Side-chain substitutions in a minibinder against MraZ

The starting design was a 93-residue minibinder that laid its second helix against the transcriptional regulator MraZ from Maridesulfovibrio salexigens. All structures and binding changes here were computed, and none was checked by experiment.

Target sequence: MKFRGHAHRSMDAKGRLMLTPEYRDQVYSDSPDGCVTLTIFEGNIVGFTPPDWAILEEKLTSIKSPSRKLRNFIRIIISGSEEVSLDKQGRITIPSYLRKSGKLDKDVVLAGVGDRFEIWDKREYEALLEQDFDDVSDELAECGVELPF

Starting binder: GPAVTLDARELGTTLRLEDGRLTVTQDGASFTVPADQFAQWLSGGKFDVELTPENLIIVRKADGTEPTASDVRDFVVRYRYDVERQLEKAAAQ

Predicted structure:
Amino acid sequence: MKFRGHAHRSMDAKGRLMLTPEYRDQVYSDSPDGCVTLTIFEGNIVGFTPPDWAILEEKLTSIKSPSRKLRNFIRIIISGSEEVSLDKQGRITIPSYLRKSGKLDKDVVLAGVGDRFEIWDKREYEALLEQDFDDVSDELAECGVELPF
Amino acid sequence: GPAVTLDARELGTTLRLEDGRLTVTQDGASFTVPADQFAQWLSGGKFDVELTPENLIIVRKADGTEPTASDVRDFVVRYRYDVERQLEKAAAQ
């Protein structure tokens, strides 16, 4: 897994956001040019290393006869994508249309979720942590997963 | 662990490995990089990759499991991406 944990960050007025040292290391290990592909998913910004993005893009564009709803979903994700580079201080610049789509303000959370990371508005992330998940144990068990707690 | 062997020529490229340096050619354009560095880029944290002088690419999963057809498809996408990126860099120099 490339991206784990979470970190609180402050985005500047130009939309620059410093990645953690751990995330920067993962980006460089998979993209020697220090590039990240950003897009919008479910109201949040998601970031991929460009080869991992290429894999996902191939899968999405290979779907045969997608429904109209699925085509529009794919359209949003692909047309919303942009490759950005780490600068010398380890910052990426989030394009303004993505900051608007993700409703990002100054205070953000970087969250690693395996092969991608996410950029959340801090208030939205905190609200996520307070959600009630009482019914997910049954869903997990149906997928063959039992939590030890 | 279990490996899948891929022919670089079926992927549209040829490989020449000499003194630890790999030259990759596609459609008459080429780049040269250290072979271990290119193999590391291809690994992506998921694979162990060996590049050979005979145009063979030996691919294992880092977790020791057998590569599935989906794993091979993902690897080929990574391979083509890295080749195209390196050719772009070579053309810009």
């Amino acid at each position: 897994m490339k991206f784990r944990g979470h970190a609180h960050r402050s985005m500047d007025a130009k939309g620059r956001l410093m990645l953690t040292p751990e995330y920067r290391d993962q980006v460089y290990s998979d993209s020697p040019d220090g590039c990240v592909t950003l897009t919008i998913f479910e109201g949040n910004i998601v970031g991929f290393t460009p080869p991992d993005w290429a894999i996902l893009e191939e899968k999405l564009t290979s779907i045969k006869s997608p429904s109209r709803k699925l085509r529009n979903f794919i359209r949003i994700i692909i047309s919303g994508s942009e490759e950005v580079s780490l600068d010398k201080q380890g910052r990426i610049t989030i394009p303004s249309y993505l900051r608007k789509s993700g409703k990002l303000d100054k205070d953000v959370v970087l969250a690693g979720v395996g092969d991608r990371f996410e950029i959340w508005d801090k208030r939205e992330y905190e609200a996520l942590l307070e959600q009630d998940f009482d019914d997910v144990s049954d869903e997990l068990a149906e997928c063959g997963v039992e939590l030890p707690f | 662990g279990p490996a899948v062997t891929l022919d670089a020529r079926e992927l549209g490229t040829t490989l020449r490995l000499e003194d630890g340096r790999l030259t990759v050619t596609q459609d008459g354009a080429s780049f040269t990089v250290p072979a271990d560095q290119f193999a590391q880029w291809l690994s992506g944290g998921k694979f162990d990759v060996e590049l050979t002088p005979e145009n063979l690419i030996i691919v294992r999963k880092a977790d020791g499991t057998e590569p599935t057809a989906s794993d091979v498809r993902d690897f080929v996408v990574r391979y083509r991406y890295d080749v195209e990126r390196q050719l772009e860099k070579a053309a810009a120099q």

Along that helix, Asp74 formed a salt bridge with target Lys59, Val77 rested against target Ala54, Ile55 and Glu58, and Tyr81 covered target Pro50 and Pro51. Arg78 paired with target Asp30 and Asp52, Arg85 with target Asp33 and Glu83, and Lys89 with target Asp33. Elsewhere in the binder, Trp41 lay against target Pro32, Gly44 made a backbone hydrogen bond to target Lys2, and Lys46 paired with target Asp115. Each step was made from the best design so far, called the reference.

1. The variant with tyrosine in place of both Trp41 and Gly44 was predicted to bind far less strongly than the starting design. It had no reliable placement on MraZ. Losing the indole against target Pro32, or glycine's backbone freedom in the loop, may have been responsible.

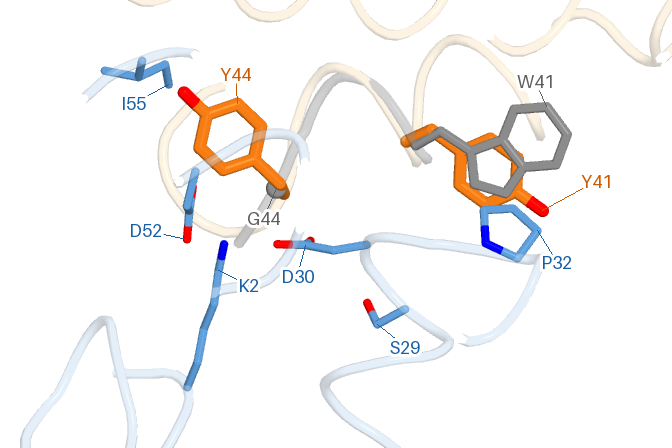
Tyrosines at binder positions 41 and 44 near target Lys2 and Pro32, with old side chains gray, new ones orange and target residues blue. The close-ups each come from a single predicted structure, whose polar contacts are dashed; the discussion ignores those that don't recur across predictions.

2. With lysine in place of Glu84 and leucine in place of Lys89, modelled engagement with the target intensified, and this became the reference. Position 84 made no lasting contact either way, while Leu89 only grazed target Asp33, giving up the salt bridge. The contacts did not explain the gain.

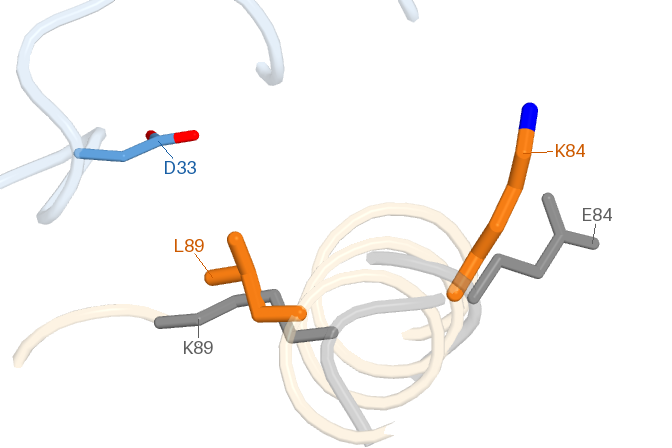
Lysine at binder position 84 and leucine at 89, with target Asp33.

3. Asparagine in place of Asp82, leucine in place of Arg85 and proline in place of Gln86 gave a variant predicted to bind less avidly than the reference. Leu85 lay against target Pro32 and Asp33 without arginine's salt bridges, Asn82 made only glancing contacts, and binder Tyr81 left target Ala54. Proline, lacking a backbone NH, may also have disturbed the helix.

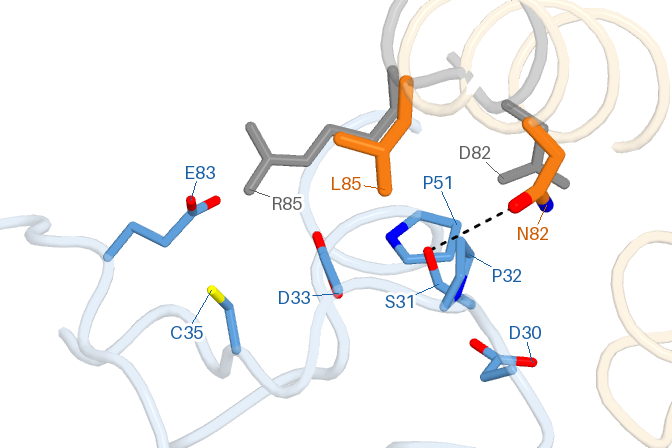
Asparagine at binder position 82 and leucine at 85, near target Pro32, Asp33, Pro51 and Glu83.

4. With leucine in place of Asp74, histidine in place of Val77 and phenylalanine in place of Tyr81, the binder was expected to hold far less tightly. No dependable arrangement emerged. Leucine could not pair with target Lys59, and histidine may have fitted poorly where valine had met the target helix.

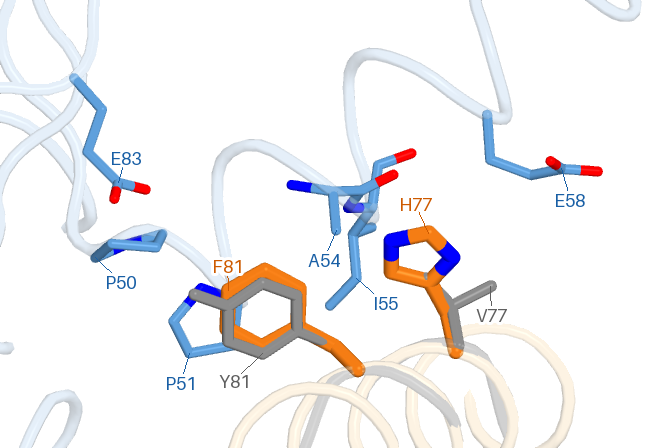
Histidine at binder position 77 and phenylalanine at 81, overlaid on the earlier pose beside target Pro50, Pro51, Ala54 and Ile55.

5. Histidine in place of Asp74 and tyrosine in place of Leu89 left a much weaker predicted binder, whose position on MraZ was uncertain. Since Leu89 had hardly reached target Asp33, losing the negative charge opposite target Lys59 seemed the likelier cause.

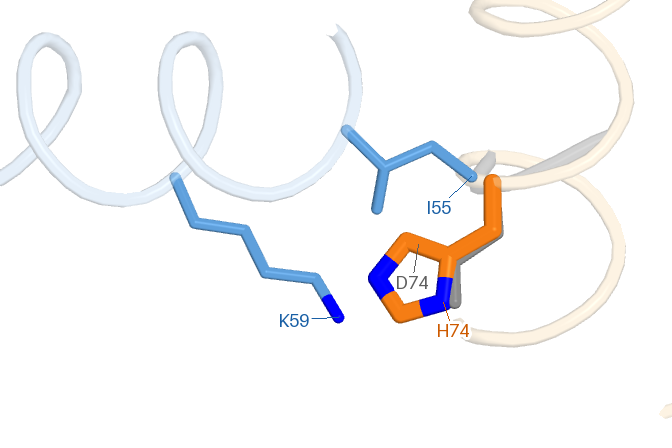
Histidine at binder position 74, overlaid on the earlier pose beside target Ile55 and Lys59.

6. With tyrosine in place of Asp82 and leucine in place of Arg85, computed binding was about the same, and the reference stayed. Where aspartate had skimmed target Pro51, Tyr82 pressed against it and hydrogen-bonded to the backbone of target Asp30. Leu85 met target Pro32. These additions may have offset the loss of Arg85's salt bridges and of binder Tyr81's contact with target Ala54.

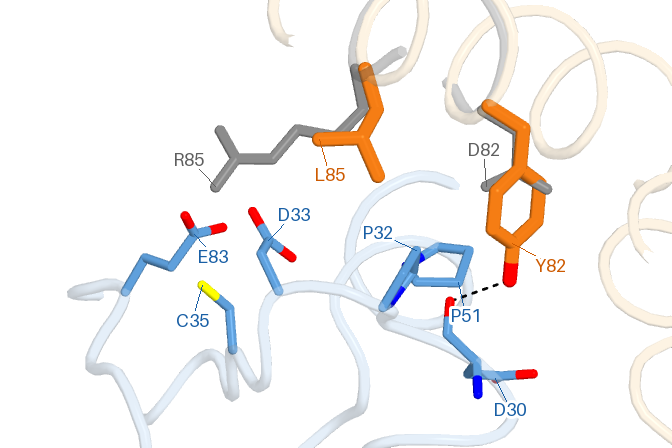
Tyrosine at binder position 82 and leucine at 85, near target Asp30, Pro32 and Pro51.

7. The variant with lysine in place of Tyr81, glutamine in place of Asp82 and lysine in place of Arg85 was predicted to bind far less strongly. It could not be placed with confidence. One plausible cost was exchanging a ring for a flexible, charged chain over the nonpolar patch of target Pro50, Pro51 and Ala54.

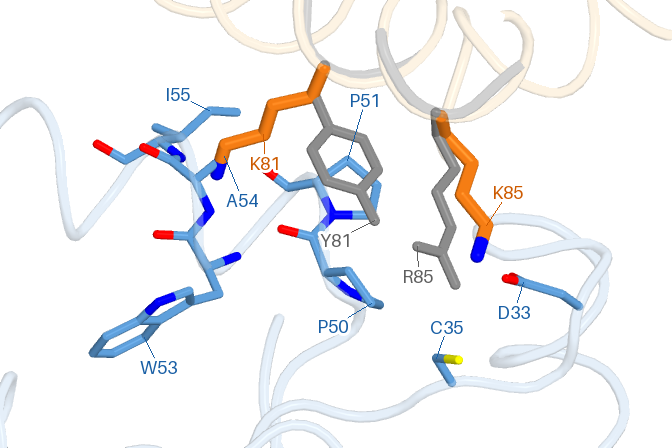
Lysines at binder positions 81 and 85, overlaid on the earlier pose beside target Asp33, Pro50, Pro51 and Ala54.

8. With tyrosine in place of Asp74 and leucine in place of Arg78, modelled engagement faded sharply. No convincing complex was found. Both new side chains were uncharged, so neither could replace the salt bridges to target Lys59, Asp30 and Asp52.

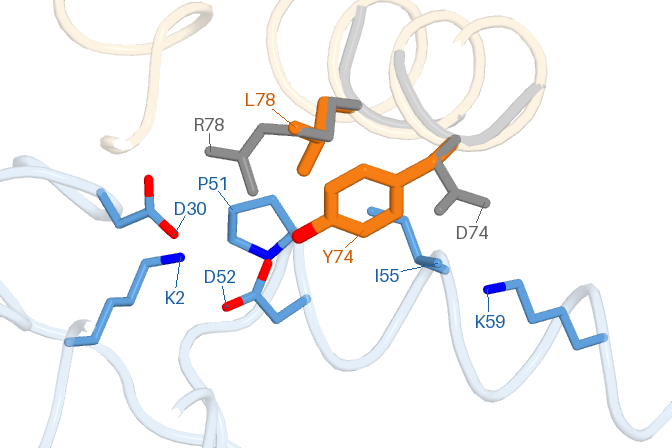
Tyrosine at binder position 74 and leucine at 78, overlaid on the earlier pose beside target Asp30, Asp52 and Lys59.

9. Alanine in place of Gln40 and histidine in place of Tyr81 gave a variant predicted to bind about as well as the reference, which was retained. Position 40 still just brushed target Ser29. His81 covered target Pro50, Pro51 and Ala54 as tyrosine had, suggesting that another flat ring could serve there.

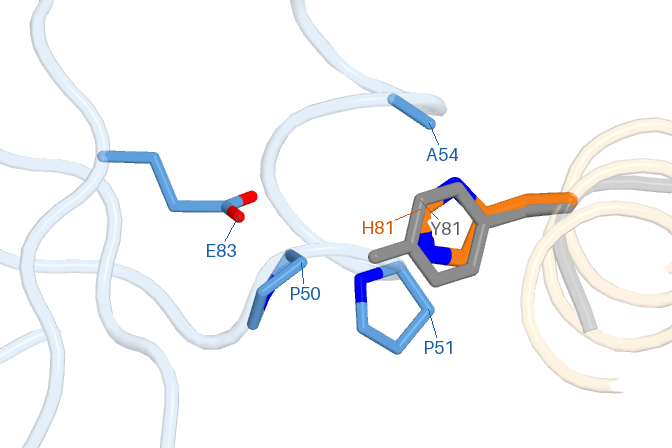
Histidine at binder position 81, with target Pro50, Pro51 and Ala54.

10. With glutamate in place of Ser70 and tryptophan in place of Tyr81, the binder was expected to hold more tightly, and both were carried forward. Serine had lacked a steady partner, whereas Glu70 formed a salt bridge with target Lys59. Trp81 offered a broader ring to the same nonpolar patch, and binder Trp41 gained contact with target Asp30. Either substitution could have supplied the benefit.

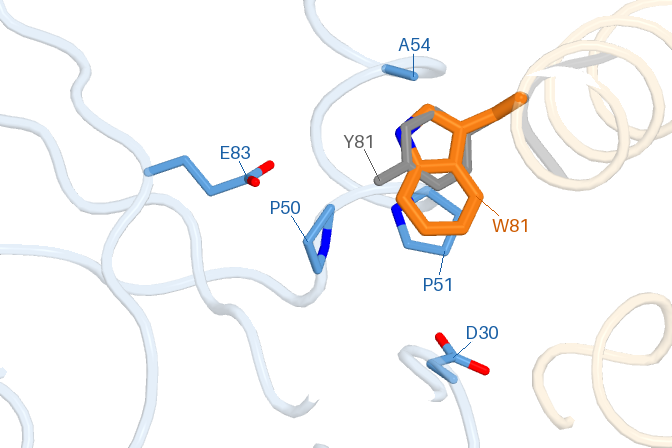
Tryptophan at binder position 81, with target Asp30, Pro50, Pro51 and Ala54.

11. Glutamine in place of Arg78 and alanine in place of Gln86 left a far weaker predicted binder, with no trustworthy placement. Gln86 had only grazed target Pro32, so suspicion fell on Arg78. Its attraction to target Asp30 and Asp52 apparently outweighed any repulsion from nearby target Lys2.

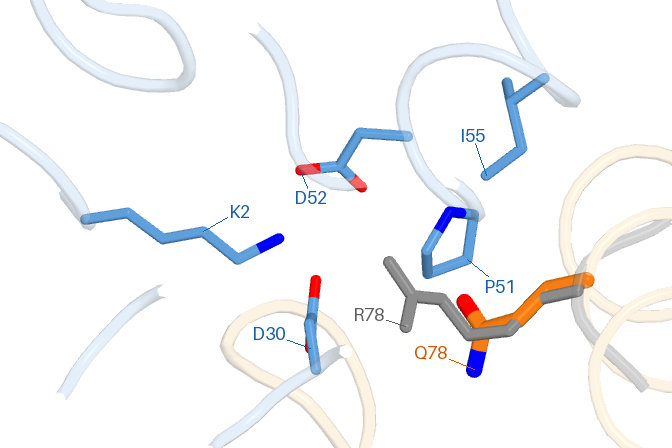
Glutamine at binder position 78, overlaid on the earlier pose beside target Lys2, Asp30 and Asp52.

12. With serine in place of Thr65, tyrosine in place of Trp81 and arginine in place of Glu88, computed binding was much worse. Positions 65 and 88 had no stable target contacts before or after. Tyr81 kept tryptophan's partners, though binder Trp41 lost target Asp30. The smaller ring may have mattered, but the contacts hardly explained so large a drop.

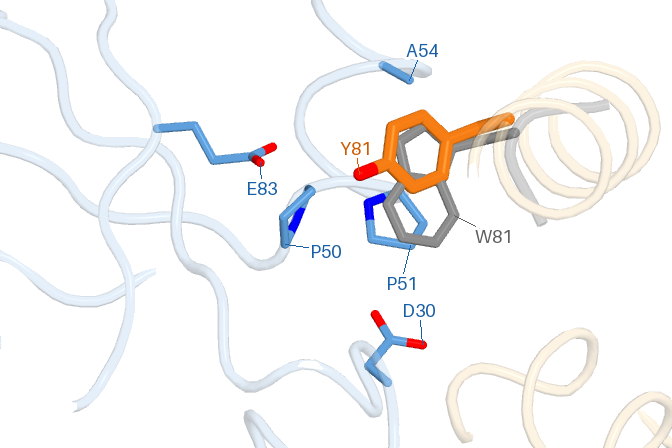
Tyrosine at binder position 81, with target Asp30, Pro50, Pro51 and Ala54.

13. The variant with aspartate in place of Glu70 and asparagine in place of Arg85 was predicted to bind far less strongly. Its docking was unreliable. The shorter acid may have struggled to reach target Lys59, while neutral asparagine could not form salt bridges with target Asp33 and Glu83.

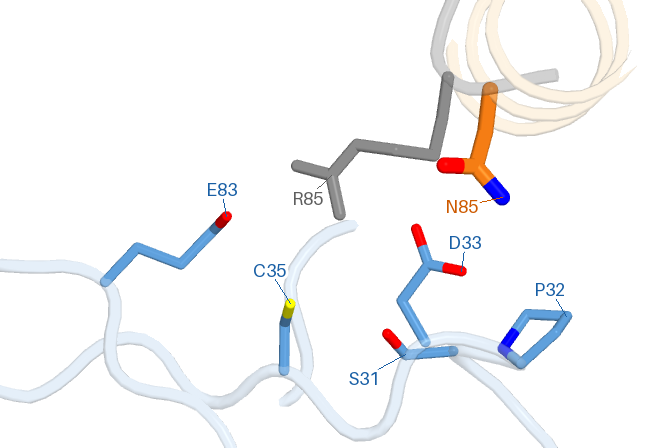
Asparagine at binder position 85, with target Pro32, Asp33 and Glu83.

14. With threonine in place of Val77 and tyrosine in place of Trp81, modelled engagement fell a long way. Thr77 kept target Ala54 and Ile55 but lost Glu58, and Tyr81 stayed on its patch. Binder Trp41 and Leu89 lost their packing with target Asp30 and Asp33, respectively. A hydroxyl may have suited valine's nonpolar site poorly, although the return to tyrosine, shared with step 12, was also suspect.

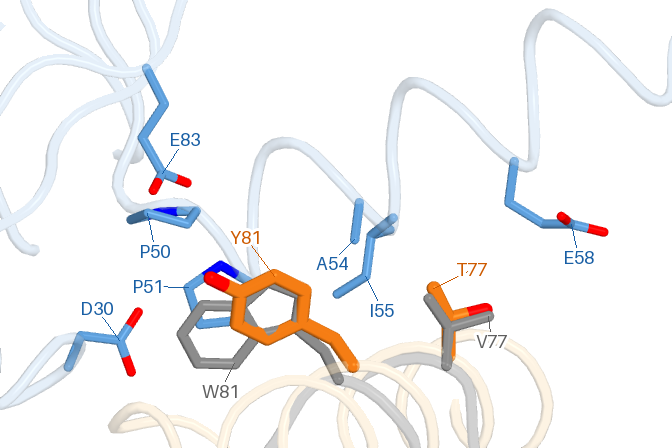
Threonine at binder position 77 and tyrosine at 81, near target Pro51, Ala54, Ile55 and Glu58.

15. Threonine in place of Trp81 and glutamate in place of Arg85 gave a variant predicted to bind far less avidly. It found no well-defined position. Threonine presumably covered little of the target's proline patch, and glutamate would have faced like charges at target Asp33 and Glu83.

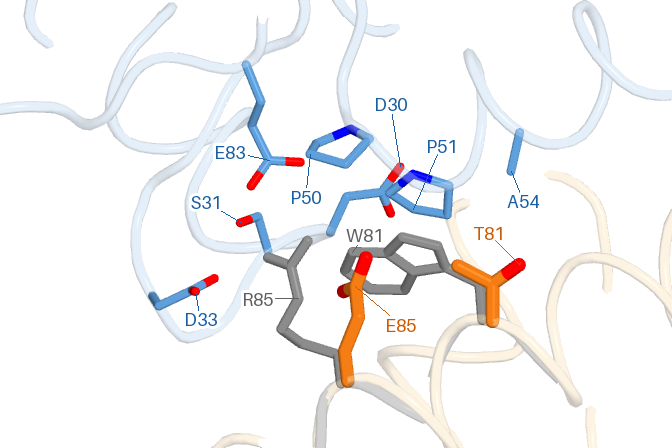
Threonine at binder position 81 and glutamate at 85, overlaid on the earlier pose beside target Asp33, Pro50, Pro51 and Glu83.

16. With isoleucine in place of Leu15, leucine in place of Gln86 and asparagine in place of Leu89, the binder was expected to hold more tightly, and all three were kept. Leu86 settled against target Pro32, which glutamine had only brushed, and Asn89 replaced leucine's packing with a hydrogen bond to target Asp33. Binder Trp41 and Arg78 gained hydrogen bonds to the backbones of target Ser31 and Asp30, respectively, while position 15 stayed off the interface. Matching nonpolar and polar partners along this target loop may have helped.

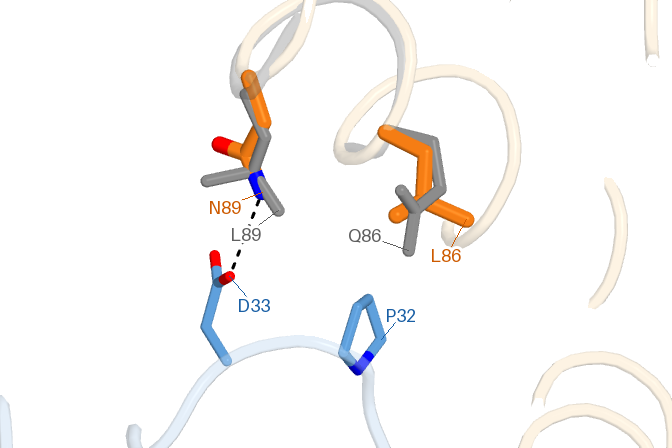
Leucine at binder position 86 and asparagine at 89, with target Pro32 and Asp33.

The design from step 16 was the best overall, with predicted binding far better than at the start. It carried Ile15, Glu70, Trp81, Lys84, Leu86 and Asn89.

Final binder: GPAVTLDARELGTTIRLEDGRLTVTQDGASFTVPADQFAQWLSGGKFDVELTPENLIIVRKADGTEPTAEDVRDFVVRYRWDVKRLLENAAAQ

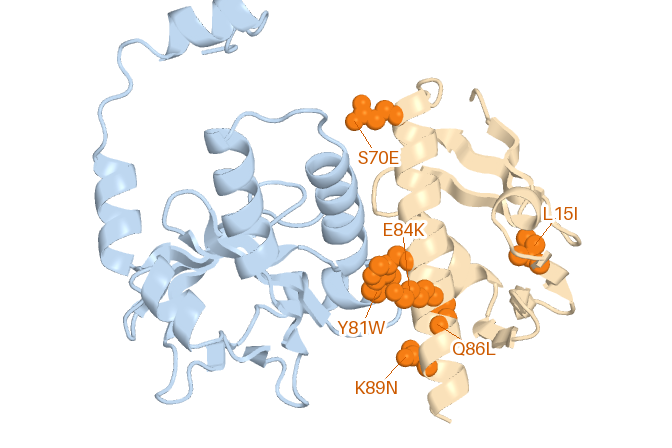
The final complex, with the target pale blue, the binder pale orange and side chains that differ from the start as orange spheres.

Against MraZ, the predictions favored a helix combining nonpolar contacts with matched charges. On the binder, that meant Val77 against target Ala54 and Ile55, and a flat ring at 81, tryptophan in the best design, over target Pro50, Pro51 and Ala54. Glu70 and Asp74 faced target Lys59, Arg78 faced target Asp30 and Asp52, and Arg85 faced target Asp33 and Glu83. Binder Trp41 and Leu86 supplied nonpolar surface for target Pro32, with Asn89 as a hydrogen-bond donor to target Asp33.

The predictions disfavored variants that removed the charge at binder position 74 or 78, made 77 polar, dropped the ring at 81 or put proline in the helix. Replacing Arg85 was tolerated only as leucine alongside Tyr82. Because every step combined substitutions, these preferences for individual positions remained inferences.